The starting design is a nanobody that lies across the helices of RcdA, the regulator of CtrA degradation from Sphingomonadales (the sequence used may cover just one domain). Every structure and binding outcome described here comes from computation rather than experiment.

Target sequence: MKSSVSLDRSLHRRLVDGLYIEAMVMADEARSYFDAPETQDFGADDPLRRVAFACESLKVTTRLMHVIAWLLSQRAWQRGEIADAELADEKHRLGHAAPTDAAVSEGFPFSIRALVEGSQELYDRVARLQDRLDRMMRLPAPGEDNPAHALMNRLSSAF

Starting nanobody: EVQLVESGGGVVQPGGSLRLSCAASGFTFSDYTMYWYRQAAGIERELIASISDSGITVYVDSVKGRFTISRDNSENTMYLQMNSLRAEDTGLYYCAAYGLPDGPSDEIYDYWGQGTLVTVSS

Co-folded model of the target and the binder:
């Protein structure tokens, strides 16, 4: 059975729950990797590479924090802990995170590069999911009318 | 028609190894993140590993270091190499492709295989 043209409650839950597990695993890997003593010596003889490493580790952390926060809001909304009207509030929107230039990441060891690229891919997937939900539901930019009622009507009719 | 077909399940002793395969057809396999899920009796399906279209892998803690997910885009096939198997690894293993594609399409997909049974018995 294929569900290729609409987002129902079951698929939404599976997408959110899967992305949340991916994000939490990646965040734990990032914390373990960036805090490890051996990685803190990366680029010791090249100041430009040390700065690039620090900047990219911050970008990875920022992406994952914003992704996790967004996914937690979605999960709380699914459980009824966040009202429909609240979902459009800025605090429940995916935060902005700087992308990584591919040329910058190419100079990193494989494990760092995997975290940089993996966090970017995950962030982009979450951003596309938010945009898809906005188009289905016409959620406004922060400060505009709140079309969450329209979203809830569409999702409720799917259940 | 999209199909995902798992194979390679079987009975194995603790500490043993199995290699699962997921043969995909009916979609552009190389554009999709692929997933392995496991379902033990009386438990909801749980995600255990994923591999993105570019090869970035994610593993949950219970399988990290023992399982390796891989893909061969030329054969439209994903694999799960399972080593150091334990009794708690017993269950039905599913491959899946779901979510939004990475390309310009807004289509949402939700494809699942029928599962292959892995039994780890002493």
């Amino acid at each position: 059975m294929k569900s290729s043209v609409s987002l129902d409650r079951s698929l939404h839950r599976r997408l959110v729950d899967g992305l949340y597990i991916e994000a939490m695993v990646m965040a734990d890997e990032a914390r373990s990797y960036f805090d490890a003593p051996e990685t803190q010596d990366f680029g010791a003889d090249d100041p430009l590479r040390r700065v690039a490493f620090a900047c990219e580790s911050l970008k990875v952390t920022t992406r994952l924090m914003h992704v996790i926060a967004w996914l937690l809001s979605q999960r709380a909304w699914q459980r009824g802990e966040i009202a429909d009207a609240e979902l459009a509030d800025e605090k429940h929107r995916l935060g902005h995170a700087a992308p990584t230039d591919a040329a910058v990441s190419e100079g990193f060891p494989f494990s760092i590069r995997a975290l940089v690229e993996g966090s970017q891919e995950l962030y982009d997937r979450v951003a596309r999911l938010q945009d898809r939900l906005d188009r289905m539901m016409r959620l406004p930019a922060p400060g505009e009318d709140n079309p969450a009622h329209a979203l809830m009507n569409r999702l409720s009719s799917a259940f | 028609e999209v199909q995902l077909v798992e194979s390679g399940g079987g009975v194995v002793q603790p500490g043993g190894s199995l290699r699962l395969s997921c043969a995909a057809s009916g979609f552009t396999f190389s554009d999709y993140t692929m997933y392995w899920y496991r379902q033990a009796a009386g438990i909801e399906r749980e995600l255990i590993a994923s591999i993105s279209d570019s090869g970035i892998t994610v593993y949950v803690d219970s399988v990290k270091g023992r399982f390796t997910i891989s893909r061969d885009n030329s054969e439209n096939t994903m694999y799960l190499q399972m080593n150091s198997l334990r009794a708690e690894d017993t269950g039905l293993y599913y491959c899946a492709a779901y979510g939004l594609p990475d390309g310009p399409s807004d289509e949402i997909y939700d494809y699942w295989g029928q599962g292959t049974l892995v039994t780890v018995s002493s």

Residues are numbered sequentially along each chain, without an antibody scheme. The binder's CDR3 loop sets Y98, L100 and I108 against a leucine-rich surface that includes target L11, L15 and L129, while its D102, D106 and D110 pair with target R128, R135 and R14. In CDR1, Y35 hydrogen-bonds to target E22 and R125, and in CDR2, S52 and S54 both bond to target E121. Each variant is made from the best design so far, called the parent, and compared with it.

What does D to G at position 110 do?

Result: The edit is expected to reduce affinity sharply. Binder D110 rests on target L11 and forms a salt bridge with target R14. Glycine has no side chain for either job, which may be why the variant cannot be placed reliably on the target.

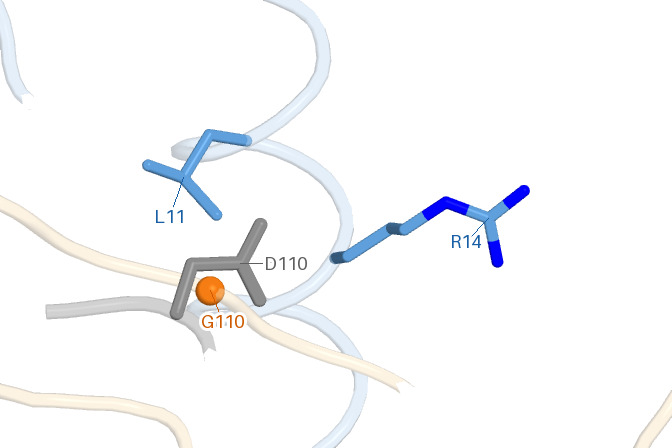
D to G at position 110 beside target L11 and R14, with the old side chain in gray, the new in orange and target residues in blue. Each close-up shows one of several predicted models, with close polar atoms joined by dashes; the text follows the consensus of the predictions, so the two can differ.

What about Y to I at position 59, L to R at 100, D to R at 110 and Y to T at 111?

Result: This variant ranks far lower, and its binding geometry is uncertain. In the parent, L100 lies against target R128 and L129, and D110 pairs with target R14, so both new arginines could meet like charges. Binder Y59 and Y111 make little or no contact, but no single edit can be blamed.

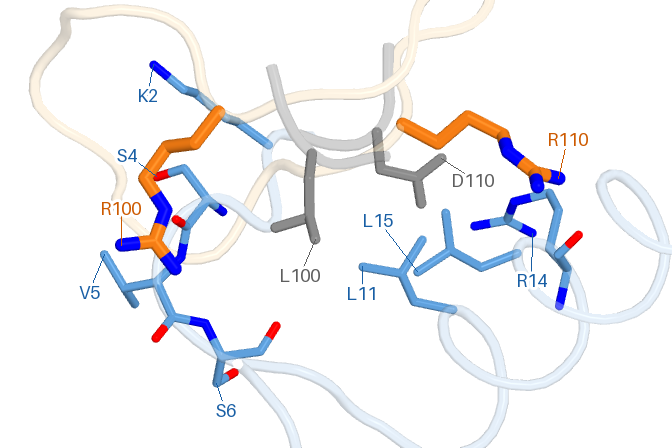
L to R at position 100 and D to R at 110, overlaid on the parent's pose near target L11, R14 and L15.

How do Y to R at position 35, Y to F at 59, G to L at 99 and I to S at 108 fare together?

Result: They are predicted to be very damaging, and no dependable complex emerges. Binder Y35 had bonded to target E22 and R125, and I108 had nestled against target L7, L11 and R132. Losing either could matter, as could crowding at binder position 99, where glycine just grazed target L15.

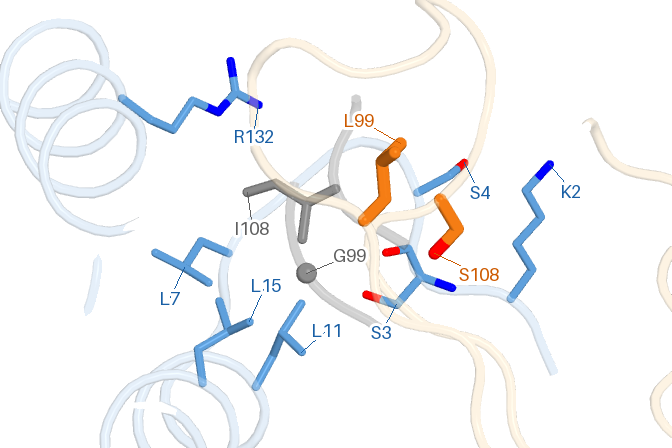
I to S at position 108 and G to L at 99, overlaid on the parent's pose near target L7, L11, L15 and R132.

What follows from V to S at position 58 with P to Y at 101?

Result: The pair is far inferior by the score, with no clear docking position. Serine is smaller and more polar than the valine that covered target E22 and V25. Binder P101 only brushed target R128, though its rigid ring may have helped shape CDR3.

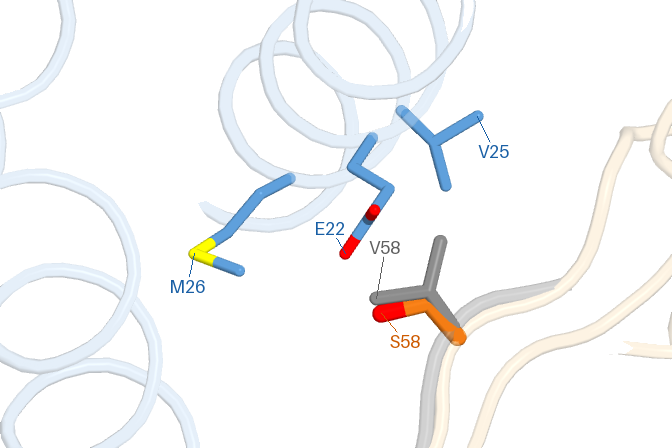
V to S at position 58, overlaid on the parent's pose beside target E22, V25 and M26.

And V to F at position 58 with L to T at 100?

Result: A large drop in affinity is expected. Phenylalanine may be too bulky for the valine's spot on target E22 and V25, and threonine too short to reach target R128 and L129 as leucine did. Without a trustworthy pose, both ideas remain guesses.

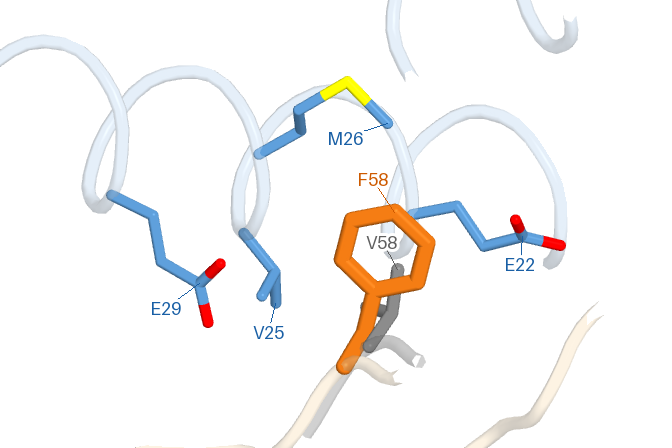
V to F at position 58, with target E22, V25, M26 and E29.

What happens with S to K at position 50, S to G at 54, Y to N at 98 and L to F at 100?

Result: The combination is predicted to be very harmful, and its placement is unresolved. It removes the hydroxyl that bonded to target E121 and the ring that lay on target L15. It also puts larger side chains near target E22 and L129, so there are several possible causes.

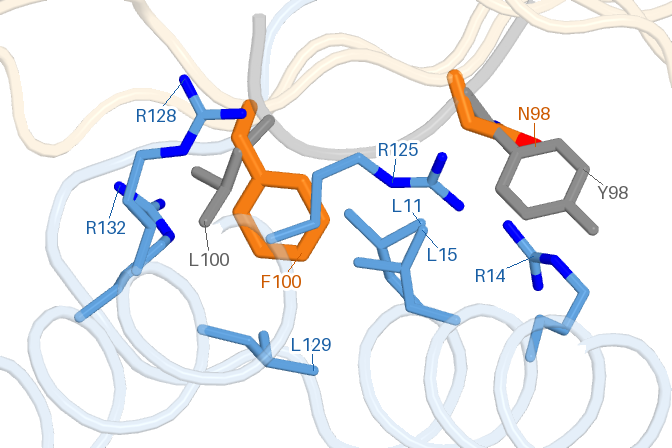
L to F at position 100 and Y to N at 98, with target L15, R128 and L129 among the neighbors.

What does D to N at position 110 do?

Result: This edit is expected to enhance affinity, and the variant becomes the parent. Asparagine keeps the contact with target L11 and trades the salt bridge to target R14 for a hydrogen bond. Elsewhere, binder S50 gains a hydrogen bond to target E22, and binder L100 reaches target R132. A neutral polar partner apparently suffices for R14.

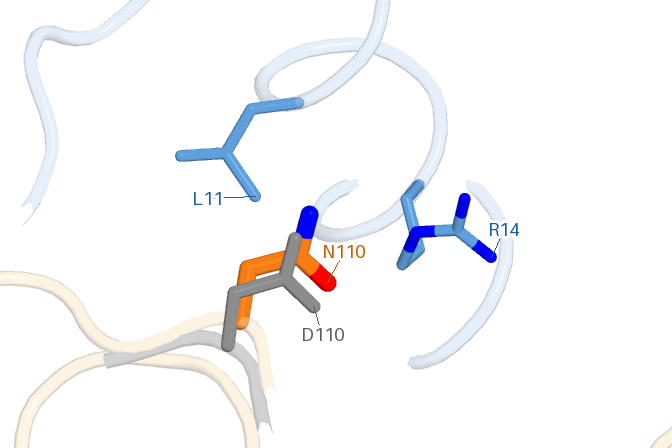
D to N at position 110, with target L11 and R14.

How about S to T at position 50, Y to L at 59, Y to W at 98 and Y to Q at 109?

Result: The variant ranks far below the parent and has no convincing pose. Binder Y98 had fitted against target R14 and L15, where tryptophan may be too large, and threonine could disturb the bond from binder position 50 to target E22. The other two tyrosines touched the target only lightly.

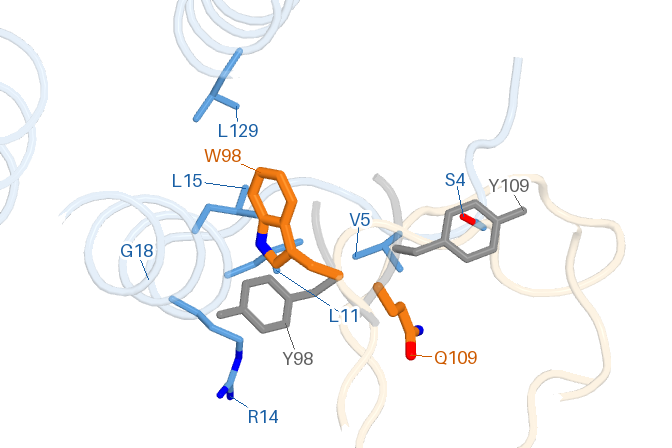
Y to W at position 98 and Y to Q at 109, overlaid on the parent's pose near target S4, L11, R14 and L15.

Where does N to E at position 110 land?

Result: It ranks lower, so asparagine stays. Glutamate still meets target L11 and restores the salt bridge to target R14, and binder L47 picks up target G18. However, binder T33, S50 and Y98 lose their respective contacts with target R125, E22 and R14. The longer side chain may shift how this parent sits.

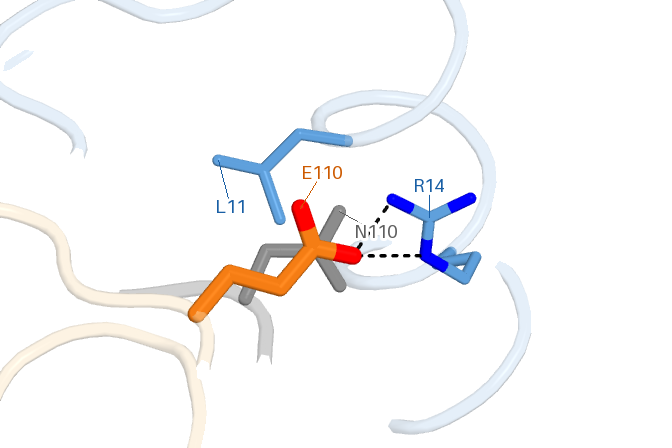
N to E at position 110, with target L11 and R14.

What if E to R at position 107 accompanies N to E at 110?

Result: Together they are predicted to be strongly damaging. Binder residue 107 goes from skimming target K2, S3 and S4 to skimming target R132, a like charge. Binder E110 pairs with target R14 but no longer rests on L11, and the same three contacts from binder T33, S50 and Y98 disappear.

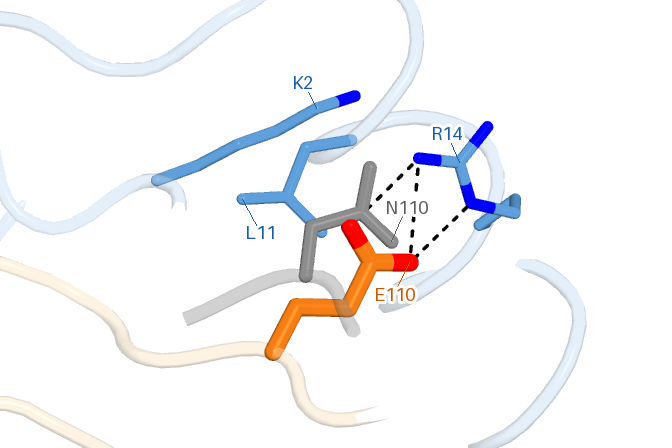
N to E at position 110, with target K2, L11 and R14.

What does E to R at position 107 do alone?

Result: By the score it is far inferior, and no reliable pose is found. Binder E107 had only glancing contact with the target's N-terminal residues, so the contacts do not explain so large an effect.

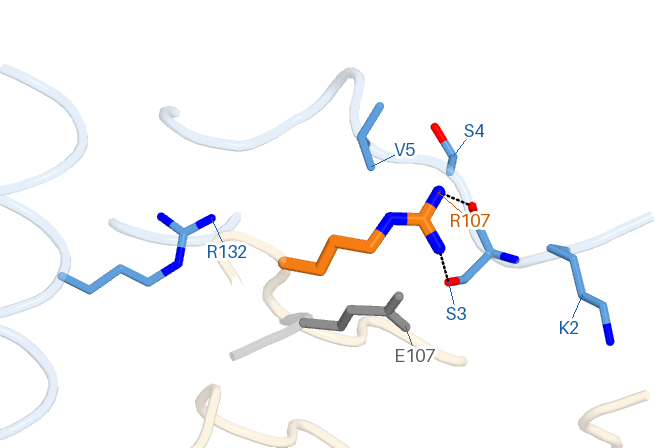
E to R at position 107, with target K2, S3, S4, V5 and R132.

What comes of S to G at position 54, I to T at 56, E to R at 107 and N to E at 110?

Result: The set is predicted to be advantageous, and all four edits pass into the new parent. Binder G54 gives up the hydrogen bond to target E121, but T56 supplies one while staying against target G118. Binder R107 makes a backbone hydrogen bond with target R132, and E110 engages target L11 and R14.

Elsewhere, binder P101 replaces D106 in a backbone bond with target R132, and binder L47 and I108 gain target G18 and L129. Binder Y98 and D102 let go of target R14 and R128. Since the edits at 107 and 110 ranked far lower as a pair, the two CDR2 edits jointly make the difference, perhaps by letting the binder settle differently.

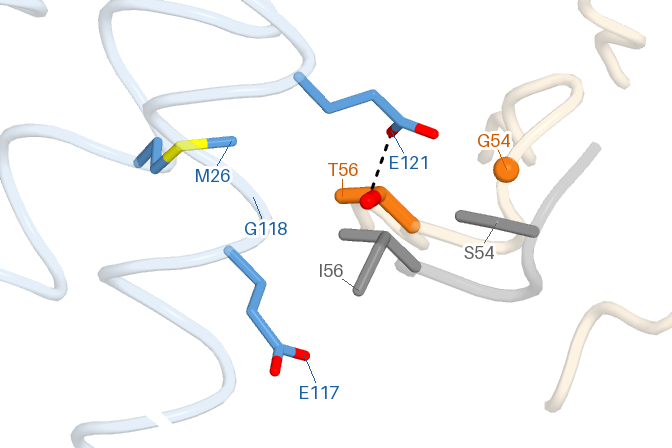
I to T at position 56 and S to G at 54, with target M26, E117, G118 and E121.

How do Y to M at position 59 and I to P at 108 fare?

Result: They are expected to reduce affinity greatly. Binder I108 had contacted target L11, L15, L129 and M136, whereas proline reaches only L11 and R132. Binder residue 59 hardly meets target V25 in either form, so lost hydrophobic packing at 108 is the likelier cause, though it is not isolated.

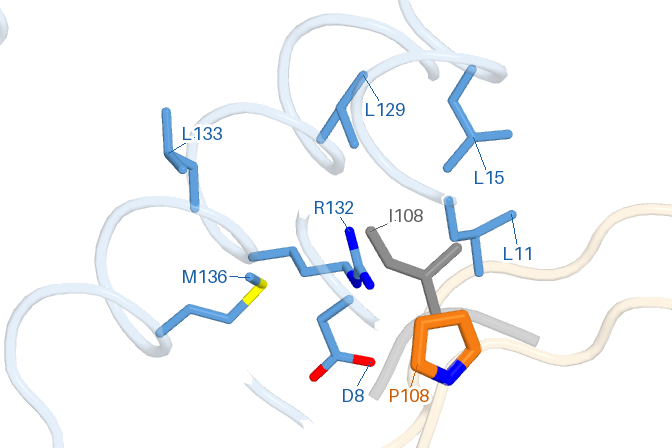
I to P at position 108, with target L11, L15, L129, R132 and M136.

What about E to W at position 110?

Result: Tryptophan is predicted to be highly harmful, leaving the complex poorly defined. Glutamate lay on target L11 and paired with target R14. A bulky ring cannot keep that salt bridge and may not fit the space.

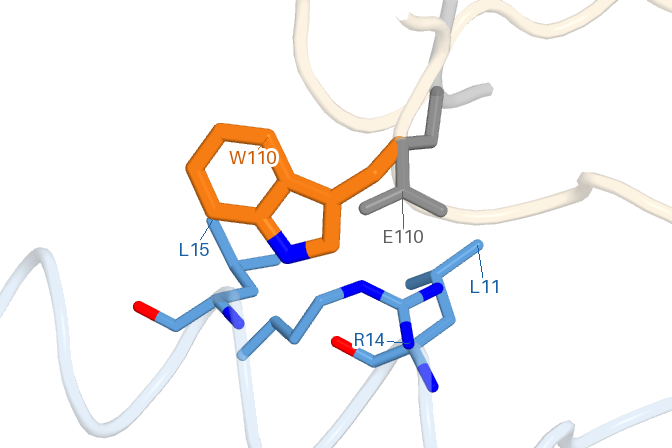
E to W at position 110, overlaid on the parent's pose beside target L11, R14 and L15.

What is the effect of T to R at position 56?

Result: The variant ranks much lower and lacks a credible pose. Threonine sat close against target G118 and bonded to target E121. Arginine would complement that glutamate's charge, but it is probably too long for such a close approach.

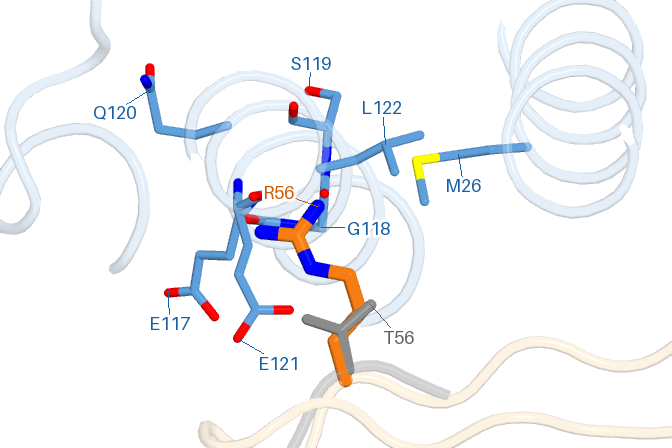
T to R at position 56, overlaid on the parent's pose near target E117, G118 and E121.

What happens with Y to F at position 32 and S to N at 105?

Result: The pair is predicted to be helpful, and both edits are carried forward. Binder S105 had only skirted target R132 and R135, while N105 rests on target V5, and binder D106 gains packing against target R132. Binder residue 32 has no stable target contact before or after. A better hold on the target's N-terminal loop is a plausible reason, although an indirect effect of F32 is possible.

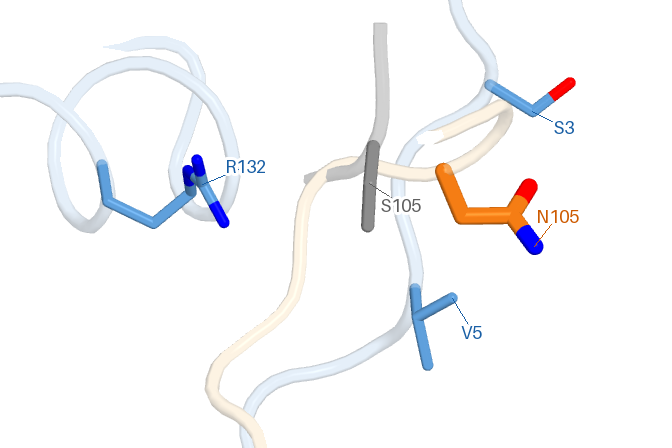
S to N at position 105, with target S3, V5 and R132.

How does N to S at position 105 with E to A at 110 compare?

Result: It is much inferior by the score, with no well-defined pose, and the parent stands. The edits remove the asparagine that met target V5 and the glutamate that paired with target R14. Alanine offers that arginine no polar partner, echoing the earlier glycine, but either edit could contribute.

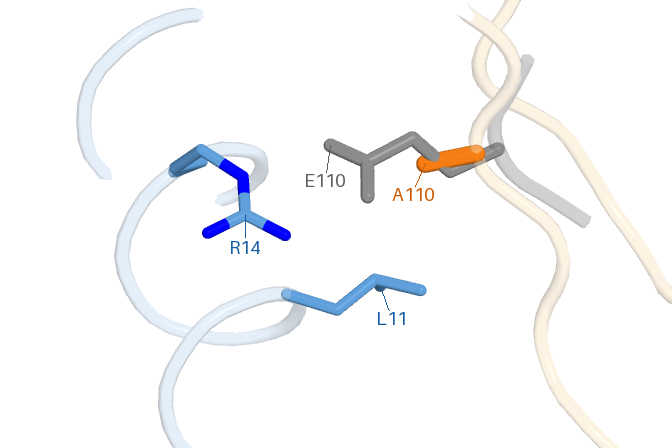
E to A at position 110, overlaid on the parent's pose beside target L11 and R14.

The best design overall carries Y to F at position 32, S to G at 54, I to T at 56, S to N at 105, E to R at 107 and D to E at 110. It ranks far higher than the start, and its interface is predicted with confidence.

Final nanobody: EVQLVESGGGVVQPGGSLRLSCAASGFTFSDFTMYWYRQAAGIERELIASISDGGTTVYVDSVKGRFTISRDNSENTMYLQMNSLRAEDTGLYYCAAYGLPDGPNDRIYEYWGQGTLVTVSS

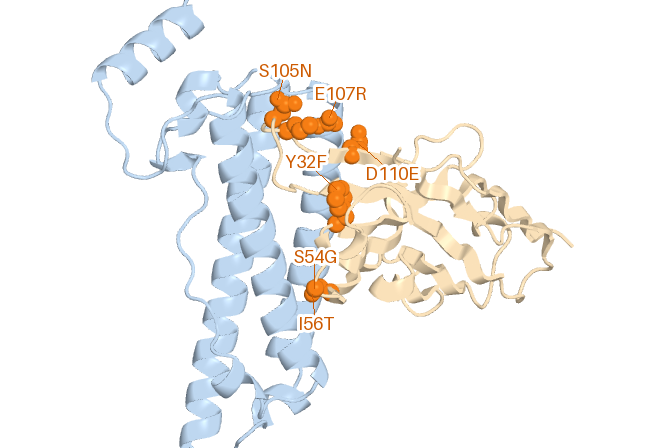
The whole final complex, with the target in pale blue, the binder in pale orange and side chains that differ from the start as orange spheres.

For this target, the predictions favor a hydrophobic CDR3 center with polar partners around it. Binder Y98, L100 and I108 cover the patch formed by target L11, L15, L129 and M136. Binder D102 pairs with target K2 and R132, and D106 with target R135, while binder residues 104 to 106 hold target S3 and V5. Binder position 110 does best with an acid or amide that can lie on target L11 and bond to R14, and the choice appears to depend on the surrounding edits.

Outside CDR3, the favored design uses small hydroxyl side chains at 50, 52 and 56 to bond to target E22 and E121. It keeps Y35 bridging target E22 and R125, V58 against target V25, and K64 paired with target E29.

The predictions argue against glycine or tryptophan at binder position 110, arginine at 56, and arginine at 107 without the accompanying CDR2 edits. Every variant that replaced binder Y35, V58, Y98, L100 or I108 also ranks far lower, though always alongside other edits, so those side chains are the cautious ones to keep.